# Changing a minibinder against a DUF6881 protein

The target is the DUF6881 domain-containing protein from Naumannella halotolerans.

Target sequence: MAKANHYIRVRWIHEYEELPVELYSELDSQGWELRKVEVFAGGRSQAADAYGGAGDTRLGGEPVLPIDEIALDPQFKPEFVDRREFEDAWRCARRSVARWAS

Starting binder: MPSLEEYLAEQFGLSPEEFRADIEEIRRRARSPRSRRRAAEALVRRLRRRVERDEAAYRRFRPYSSIVSRSSFVRMILAILDR

Backbone model:
Amino acid sequence: MAKANHYIRVRWIHEYEELPVELYSELDSQGWELRKVEVFAGGRSQAADAYGGAGDTRLGGEPVLPIDEIALDPQFKPEFVDRREFEDAWRCARRSVARWAS
Amino acid sequence: MPSLEEYLAEQFGLSPEEFRADIEEIRRRARSPRSRRRAAEALVRRLRRRVERDEAAYRRFRPYSSIVSRSSFVRMILAILDR
């Protein structure tokens, strides 16, 4: 665990169309985001990595807190997910952008 | 459910009146989409610095800032300005 990446999914409870309703993060052992997917209402998603991102989606500029600390705020529902669930979200977000860009 | 303006003011620990004044200043001074984005970005930086100087406010804000990106705050401000 300390040497391996880990993956979280955060549901963000709100009804504002401008904000993501789910965020997936690939995190290093220090909590830094390596990859991120923001999922919006209606199913649109946008991905980001160290090289940039779709739309205004970008990696965070500070480490993500442990999920038990995130969960103290009831607007967030964080949980660990496995790599496969993250990669599925990542591929979906990248496929969507590539389809429109191509 | 609170308006987006009320929601965002609460996240930064501002009264509705304080935040409305900030929004109206942007409406008055920033006429183009590009200048509005720059003004929104500047406002987010200022409000984050304000929160970060108050230990109690910062401790409450830190879970938000680790998940809710600066771009999400800018999106909220731009959405408010489009009203």
């Amino acid at each position: 665990m300390a040497k391996a990446n880990h993956y979280i999914r955060v549901r963000w409870i709100h009804e504002y169309e401008e904000l993501p309703v789910e965020l997936y993060s690939e995190l290093d052992s220090q909590g830094w985001e390596l990859r991120k997917v923001e999922v919006f209402a209606g199913g649109r998603s946008q991905a980001a990595d160290a090289y940039g991102g779709a739309g205004d989606t970008r990696l965070g500029g500070e480490p993500v807190l442990p999920i038990d600390e995130i969960a103290l705020d009831p607007q967030f529902k964080p949980e660990f997910v496995d790599r496969r669930e993250f990669e599925d979200a990542w591929r979906c977000a990248r496929r969507s952008v590539a389809r429109w860009a191509s | 459910m609170p308006s987006l303006e009320e929601y965002l003011a609460e996240q930064f620990g501002l009264s509705p009146e304080e935040f409305r004044a900030d929004i109206e200043e942007i409406r008055r001074r920033a006429r183009s989409p590009r200048s509005r984005r720059r003004a929104a970005e500047a406002l987010v930086r200022r409000l984050r610095r304000r929160v970060e100087r108050d230990e109690a406010a910062y401790r409450r804000f830190r879970p938000y800032s680790s998940i809710v990106s600066r771009s999400s705050f800018v999106r909220m401000i731009l959405a408010i300005l489009d009203r």

All structures and binding outcomes here are computed predictions, not measurements.

## Candidate 1

Q: Binder S3 grazes target Y16, while in helix 4, R62 rests on target L65 and Y64 on target Q75 and F76. What does S3Y/R62Q/Y64E do?

A: The predicted effect is strongly negative, leaving the starting design as the current lead. No reliable pose emerges. Putting a charge against target F76 may be costly, though the three changes cannot be separated.

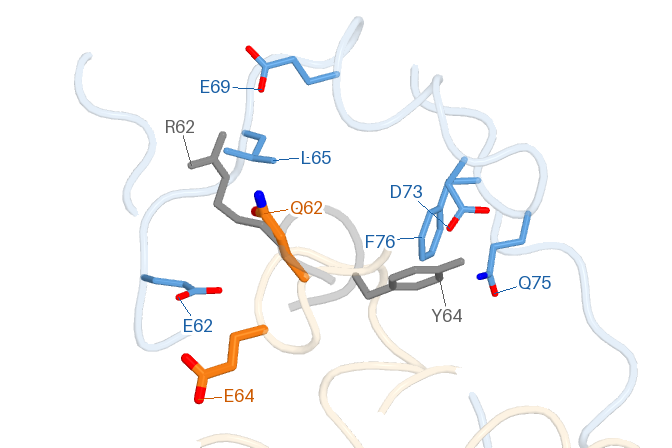
Y64E and R62Q overlaid on the earlier pose near target L65, Q75 and F76, with old side chains gray, new ones orange and target residues blue. Dashes in these pictures mark polar contacts in a single prediction; the description keeps to bonds found in a majority of the models.

## Candidate 2

Q: Binder A79, in helix 5, touches target E18. How does A79I fare?

A: The predicted effect is positive, and I79 is carried forward. It reaches target Y16 as well as E18. The larger side chain probably covers more surface, offsetting contacts lost near the binder's N-terminus.

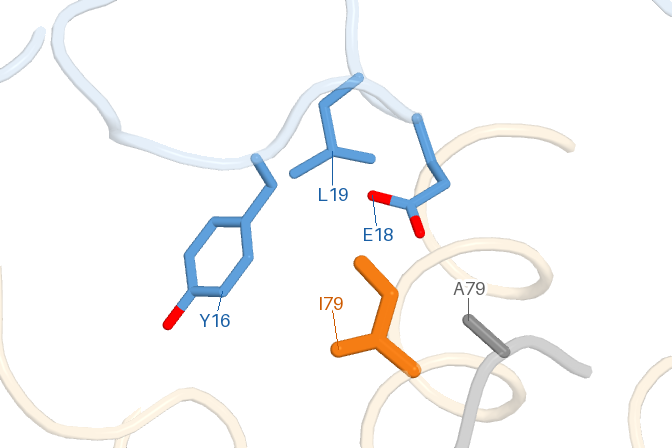
A79I beside target Y16, E18 and L19.

## Candidate 3

Q: Binder I67 sits against target V10, I70 and F76, and R75 forms salt bridges with target E38 and D56. What follows from I67W/R75N?

A: This pair has a strongly negative predicted effect. W67 touches more hydrophobic residues, but the binder shifts and N75 makes neither bridge. Excess bulk, lost charge or both could be responsible.

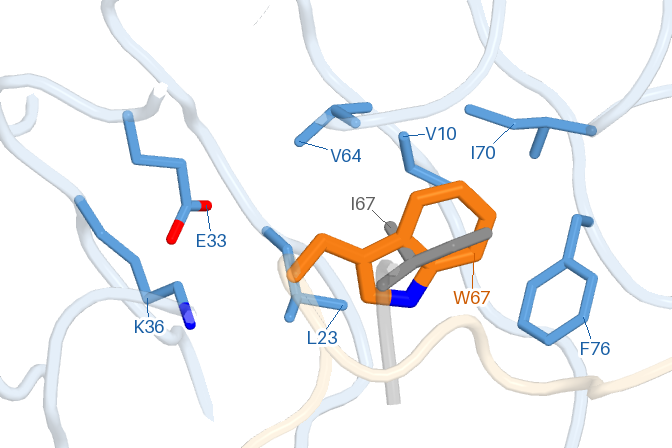
I67W among target V10, L23, V64, I70 and F76.

## Candidate 4

Q: Binder L4 touches target Y16, R62 pairs with target E62, and Y64 contacts target D73 and F76. What about L4F/R62M/Y64L?

A: Here the predicted effect is negative. F4 adds target L19, but M62 loses the salt bridge and L64 the hydrogen bond to target D73. Those polar losses may outweigh the added packing.

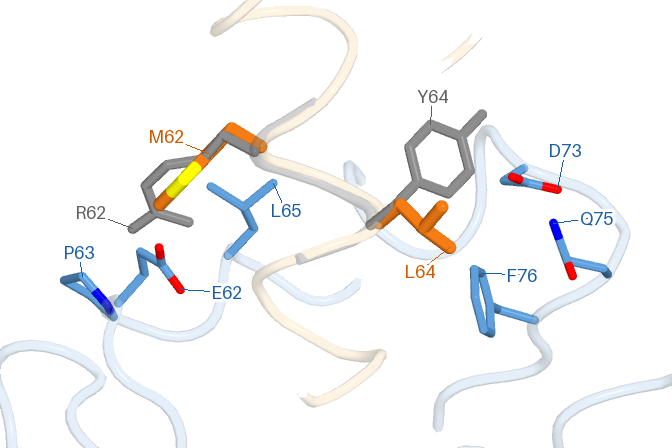
R62M and Y64L near target E62, L65, D73 and F76.

## Candidate 5

Q: Binder S66 lies against target V64, I67 against target V10, I70 and F76, and S72, in helix 5, against target W12. What does S66R/I67V/S72K bring?

A: With a positive predicted effect, this becomes the current lead. In a shifted pose, R66 pairs with target E62 and hydrogen-bonds to the target's P63 backbone. K72 bridges target E38 and D56, while V67 retains target I70 and F76. Matching the target's acidic groups plausibly helps, though no change is tested alone.

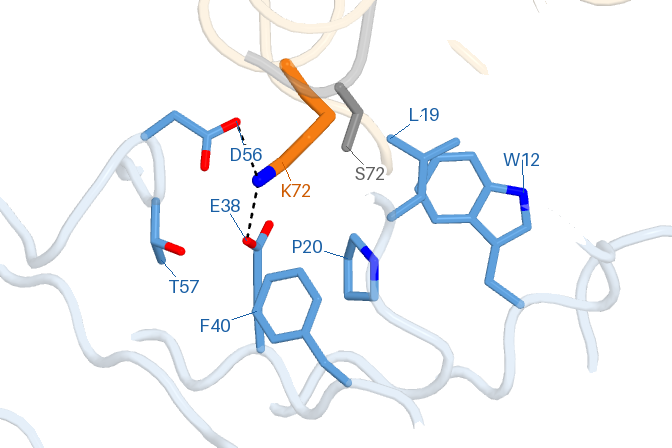
S72K near target W12, L19, P20, E38 and D56.

## Candidate 6

Q: Binder R48, in helix 3, pairs with target E62, and K72 with target E38 and D56. How does R48Y/K72R compare?

A: The predicted effect is negative. Y48 only brushes target E62, and R72 keeps the bridge to target E38 but not D56. Either lost pairing could matter.

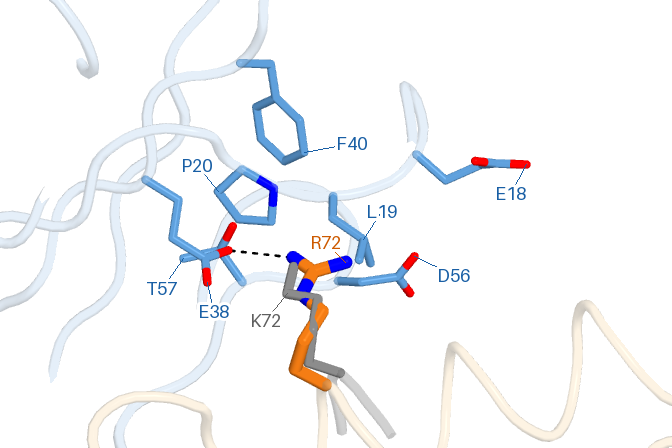
K72R near target P20, E38 and D56.

## Candidate 7

Q: What happens when R48D alone replaces the binder arginine paired with target E62?

A: The predicted effect is negative, and large. D48 makes no lasting contact, and binder Y7 and Q11 lose hydrogen bonds. Although binder R70 picks up target E62, an acid at 48 probably suits this acidic neighborhood poorly.

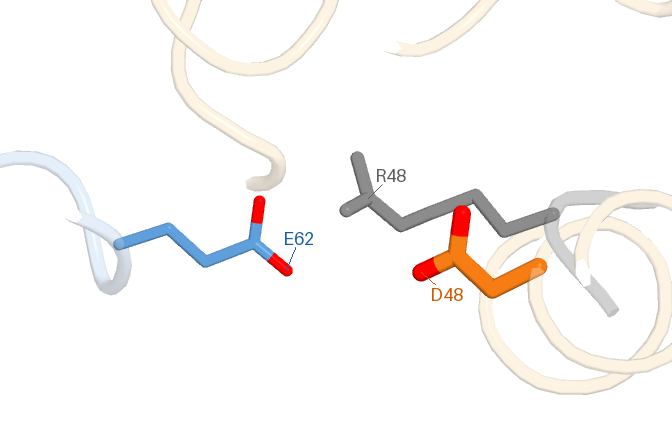
R48D and target E62.

## Candidate 8

Q: Binder Y64 contacts target W12, Q75 and F76, while S71 hydrogen-bonds to the backbone of target D56 and touches target R58. Both lose a hydroxyl in Y64F/S71A. What results?

A: A positive predicted effect brings both changes into the current lead. F64 keeps target W12 and F76, and A71 keeps target R58. The hydroxyls appear dispensable, and phenylalanine may better suit its aromatic neighbors.

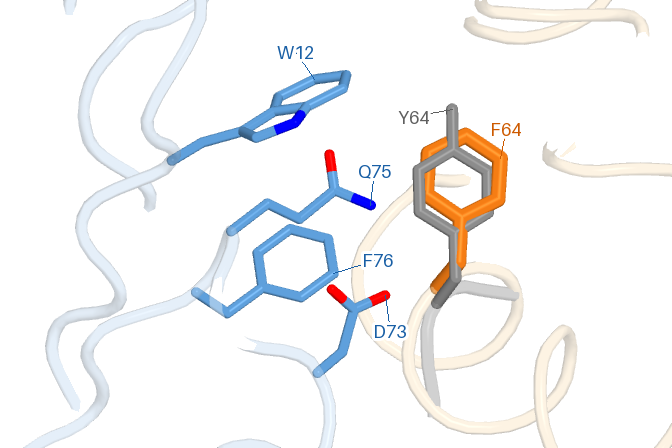
Y64F near target W12, D73, Q75 and F76.

## Candidate 9

Q: Neither binder R36, in helix 3, nor F61, in helix 4, touches the target consistently. What does R36A/F61M do?

A: Its predicted effect is negative. The replacements also stay clear of the target, so the contacts do not explain the result.

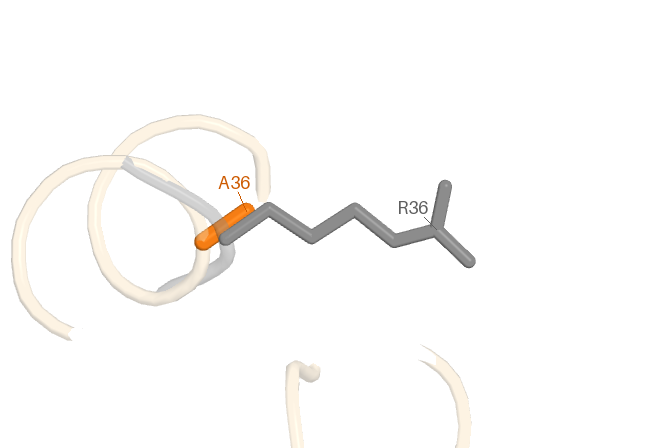
R36A, with no target residue close enough to draw.

## Candidate 10

Q: The backbone of binder P2 hydrogen-bonds to target Y16, and R75 pairs with target D56. How does P2L/R75Q fare?

A: The predicted effect is about neutral, and the current lead stays. L2 keeps the backbone bond, and Q75 still touches target D56. Binder R75 and K72 no longer bridge to that acid, but R37 does, perhaps compensating.

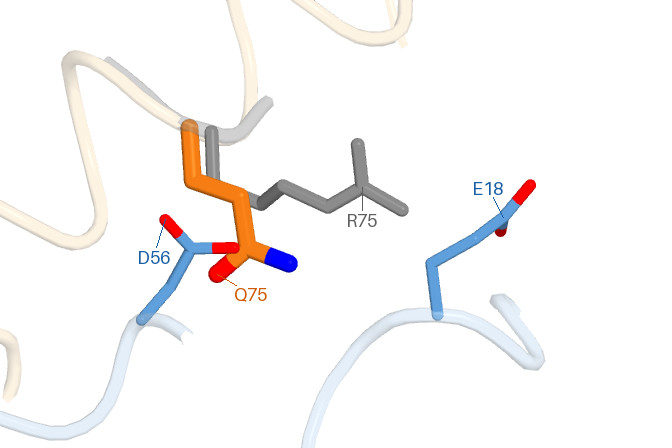
R75Q beside target E18 and D56.

## Candidate 11

Q: P2M changes only the binder proline whose backbone bonds to target Y16. What is the result?

A: Again the predicted effect is essentially neutral, so P2 remains. M2 keeps the hydrogen bond, as leucine does, suggesting that the side chain matters little.

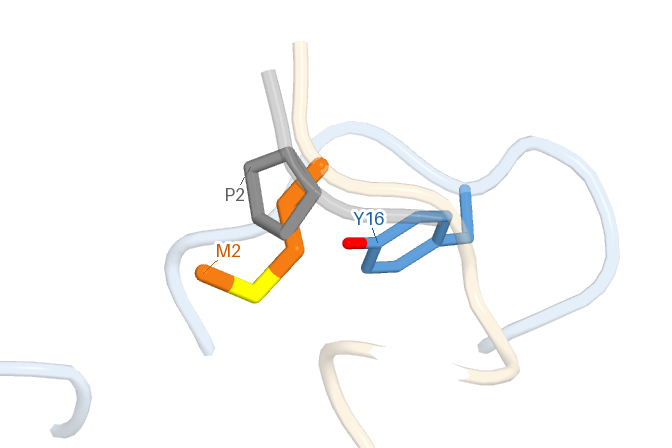
P2M beside target Y16.

## Candidate 12

Q: Binder F64 contacts target W12 and F76, V67 contacts target L23, I70 and F76, and I79 touches target E18. What comes of F64Y/V67W/I79N?

A: The predicted effect is sharply negative. W67 adds target V10 and N79 hydrogen-bonds to target E18, but Y64 loses target F76, and binder Y7 and Q11 lose hydrogen bonds. Both candidates with W67 fare poorly, hinting at crowding, although neither isolates it.

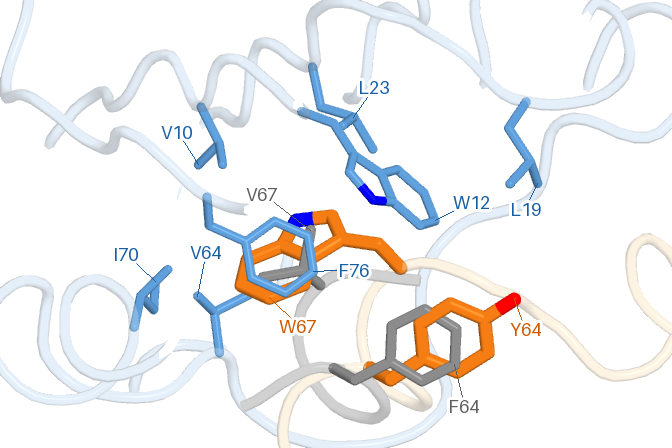
V67W and F64Y among target V10, W12, L23, I70 and F76.

## Candidate 13

Q: Binder L4, in helix 1, rests on target Y16, and F64 on target W12 and F76. What does L4V/F64E do?

A: A large negative effect is predicted. V4 still touches target Y16, but E64 has no stable contact and the binder moves. As in candidate 1, a carboxylate seems a poor substitute for a ring on this aromatic surface.

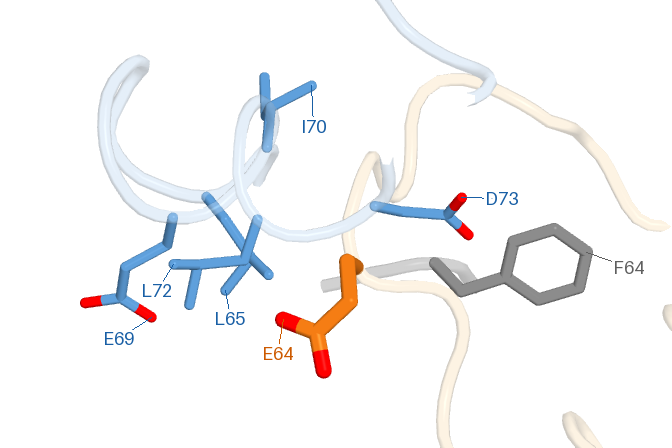
F64E near target L65, E69, I70, L72 and D73, with the old binder overlaid on the new pose.

## Candidate 14

Q: Binder R48 pairs with target E62, and R75 with target D56. How does R48Y/R75K compare?

A: The predicted effect is negative. Y48 loses target E62, and K75 touches target D56 without a salt bridge. Since glutamine is tolerated at 75 in candidate 10, while every candidate replacing R48 falls behind, position 48 is the likelier cause.

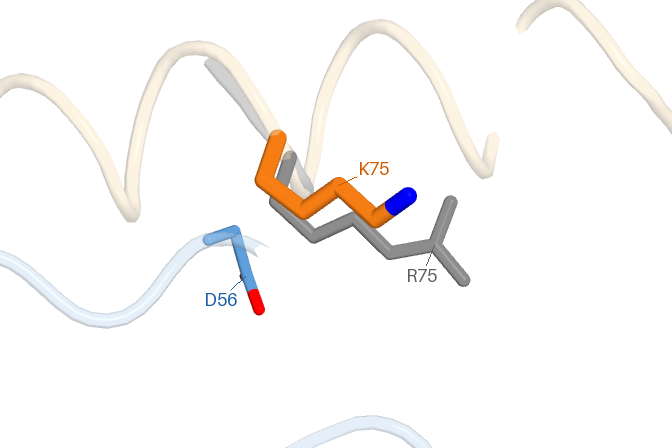
R75K beside target D56.

## Candidate 15

Q: Binder V68, in the loop between helices 4 and 5, lies against target W12 and F76. What follows from V68E?

A: This single change has a strongly negative predicted effect, and no dependable pose remains. Burying a charge against two aromatic rings is probably too costly.

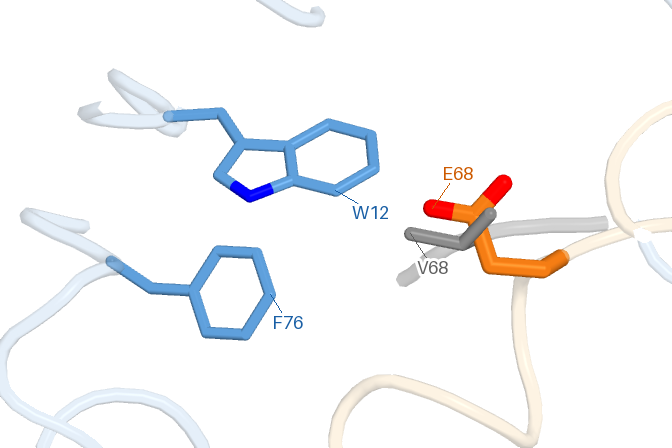
V68E beside target W12 and F76.

## Candidate 16

Q: Binder M1 and D54, in loops, and F73, in helix 5, make no consistent target contact. What does M1G/D54N/F73L bring?

A: The predicted effect is positive, making this the current lead. G1 grazes target E15, and binder M76 gains target W12 as F64 loses it. These small differences do not explain the gain, though removing an acid might help against an acidic target.

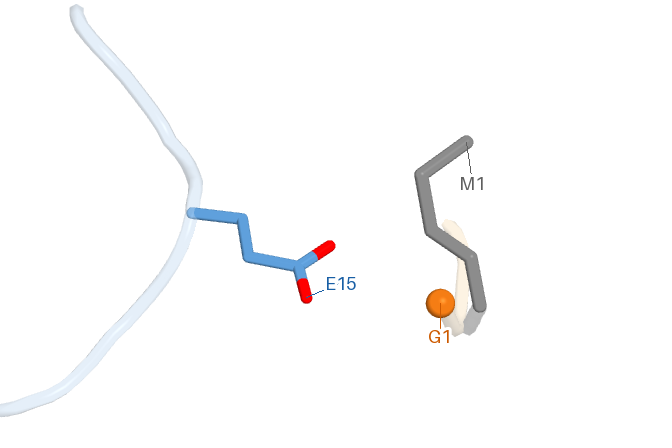
M1G beside target E15.

## The best design

Candidate 16 is the best overall, with a confidently modelled interface and far better predicted binding than the start. It carries M1G/D54N/Y64F/S66R/I67V/S71A/S72K/F73L/A79I.

Final binder: GPSLEEYLAEQFGLSPEEFRADIEEIRRRARSPRSRRRAAEALVRRLRRRVERNEAAYRRFRPFSRVVSRAKLVRMILIILDR

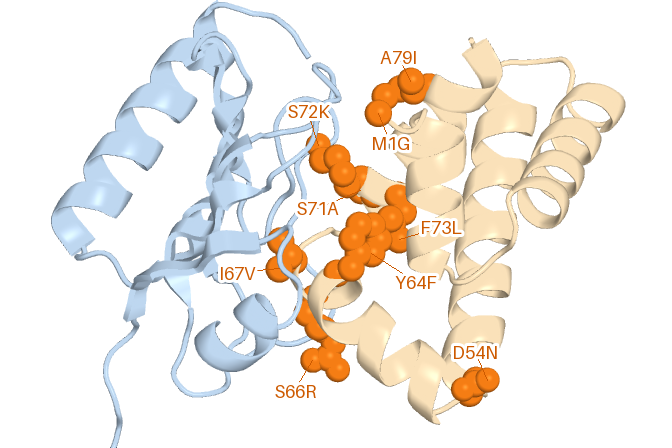
The final complex, with the target pale blue, the binder pale orange and side chains that differ from the start as orange spheres.

## What this target wants

The predictions favor a hydrophobic center on target W12, L23, I70 and F76, supplied by phenylalanine at binder position 64 and compact valines at 67 and 68. At the edges, binder M76 covers target W12 and L19, and isoleucine is preferred to alanine at 79, beside target E18. Binder L4, Y7 and Q11 engage target W12, Y16 and Q75, while position 2 contributes through its backbone.

Around that center, the predictions favor positive charges: binder R48 and R66 toward target E62, and K72 toward target E38 and D56. Binder R62 and R75 add bridges to target E69 and D56, though R75 appears replaceable by glutamine.

The clearest things to avoid, each shown by a single change, are aspartate at binder position 48 and glutamate at 68. Glutamate at 64, tryptophan at 67 and tyrosine at 48 also look unfavorable, although they appear only alongside other changes.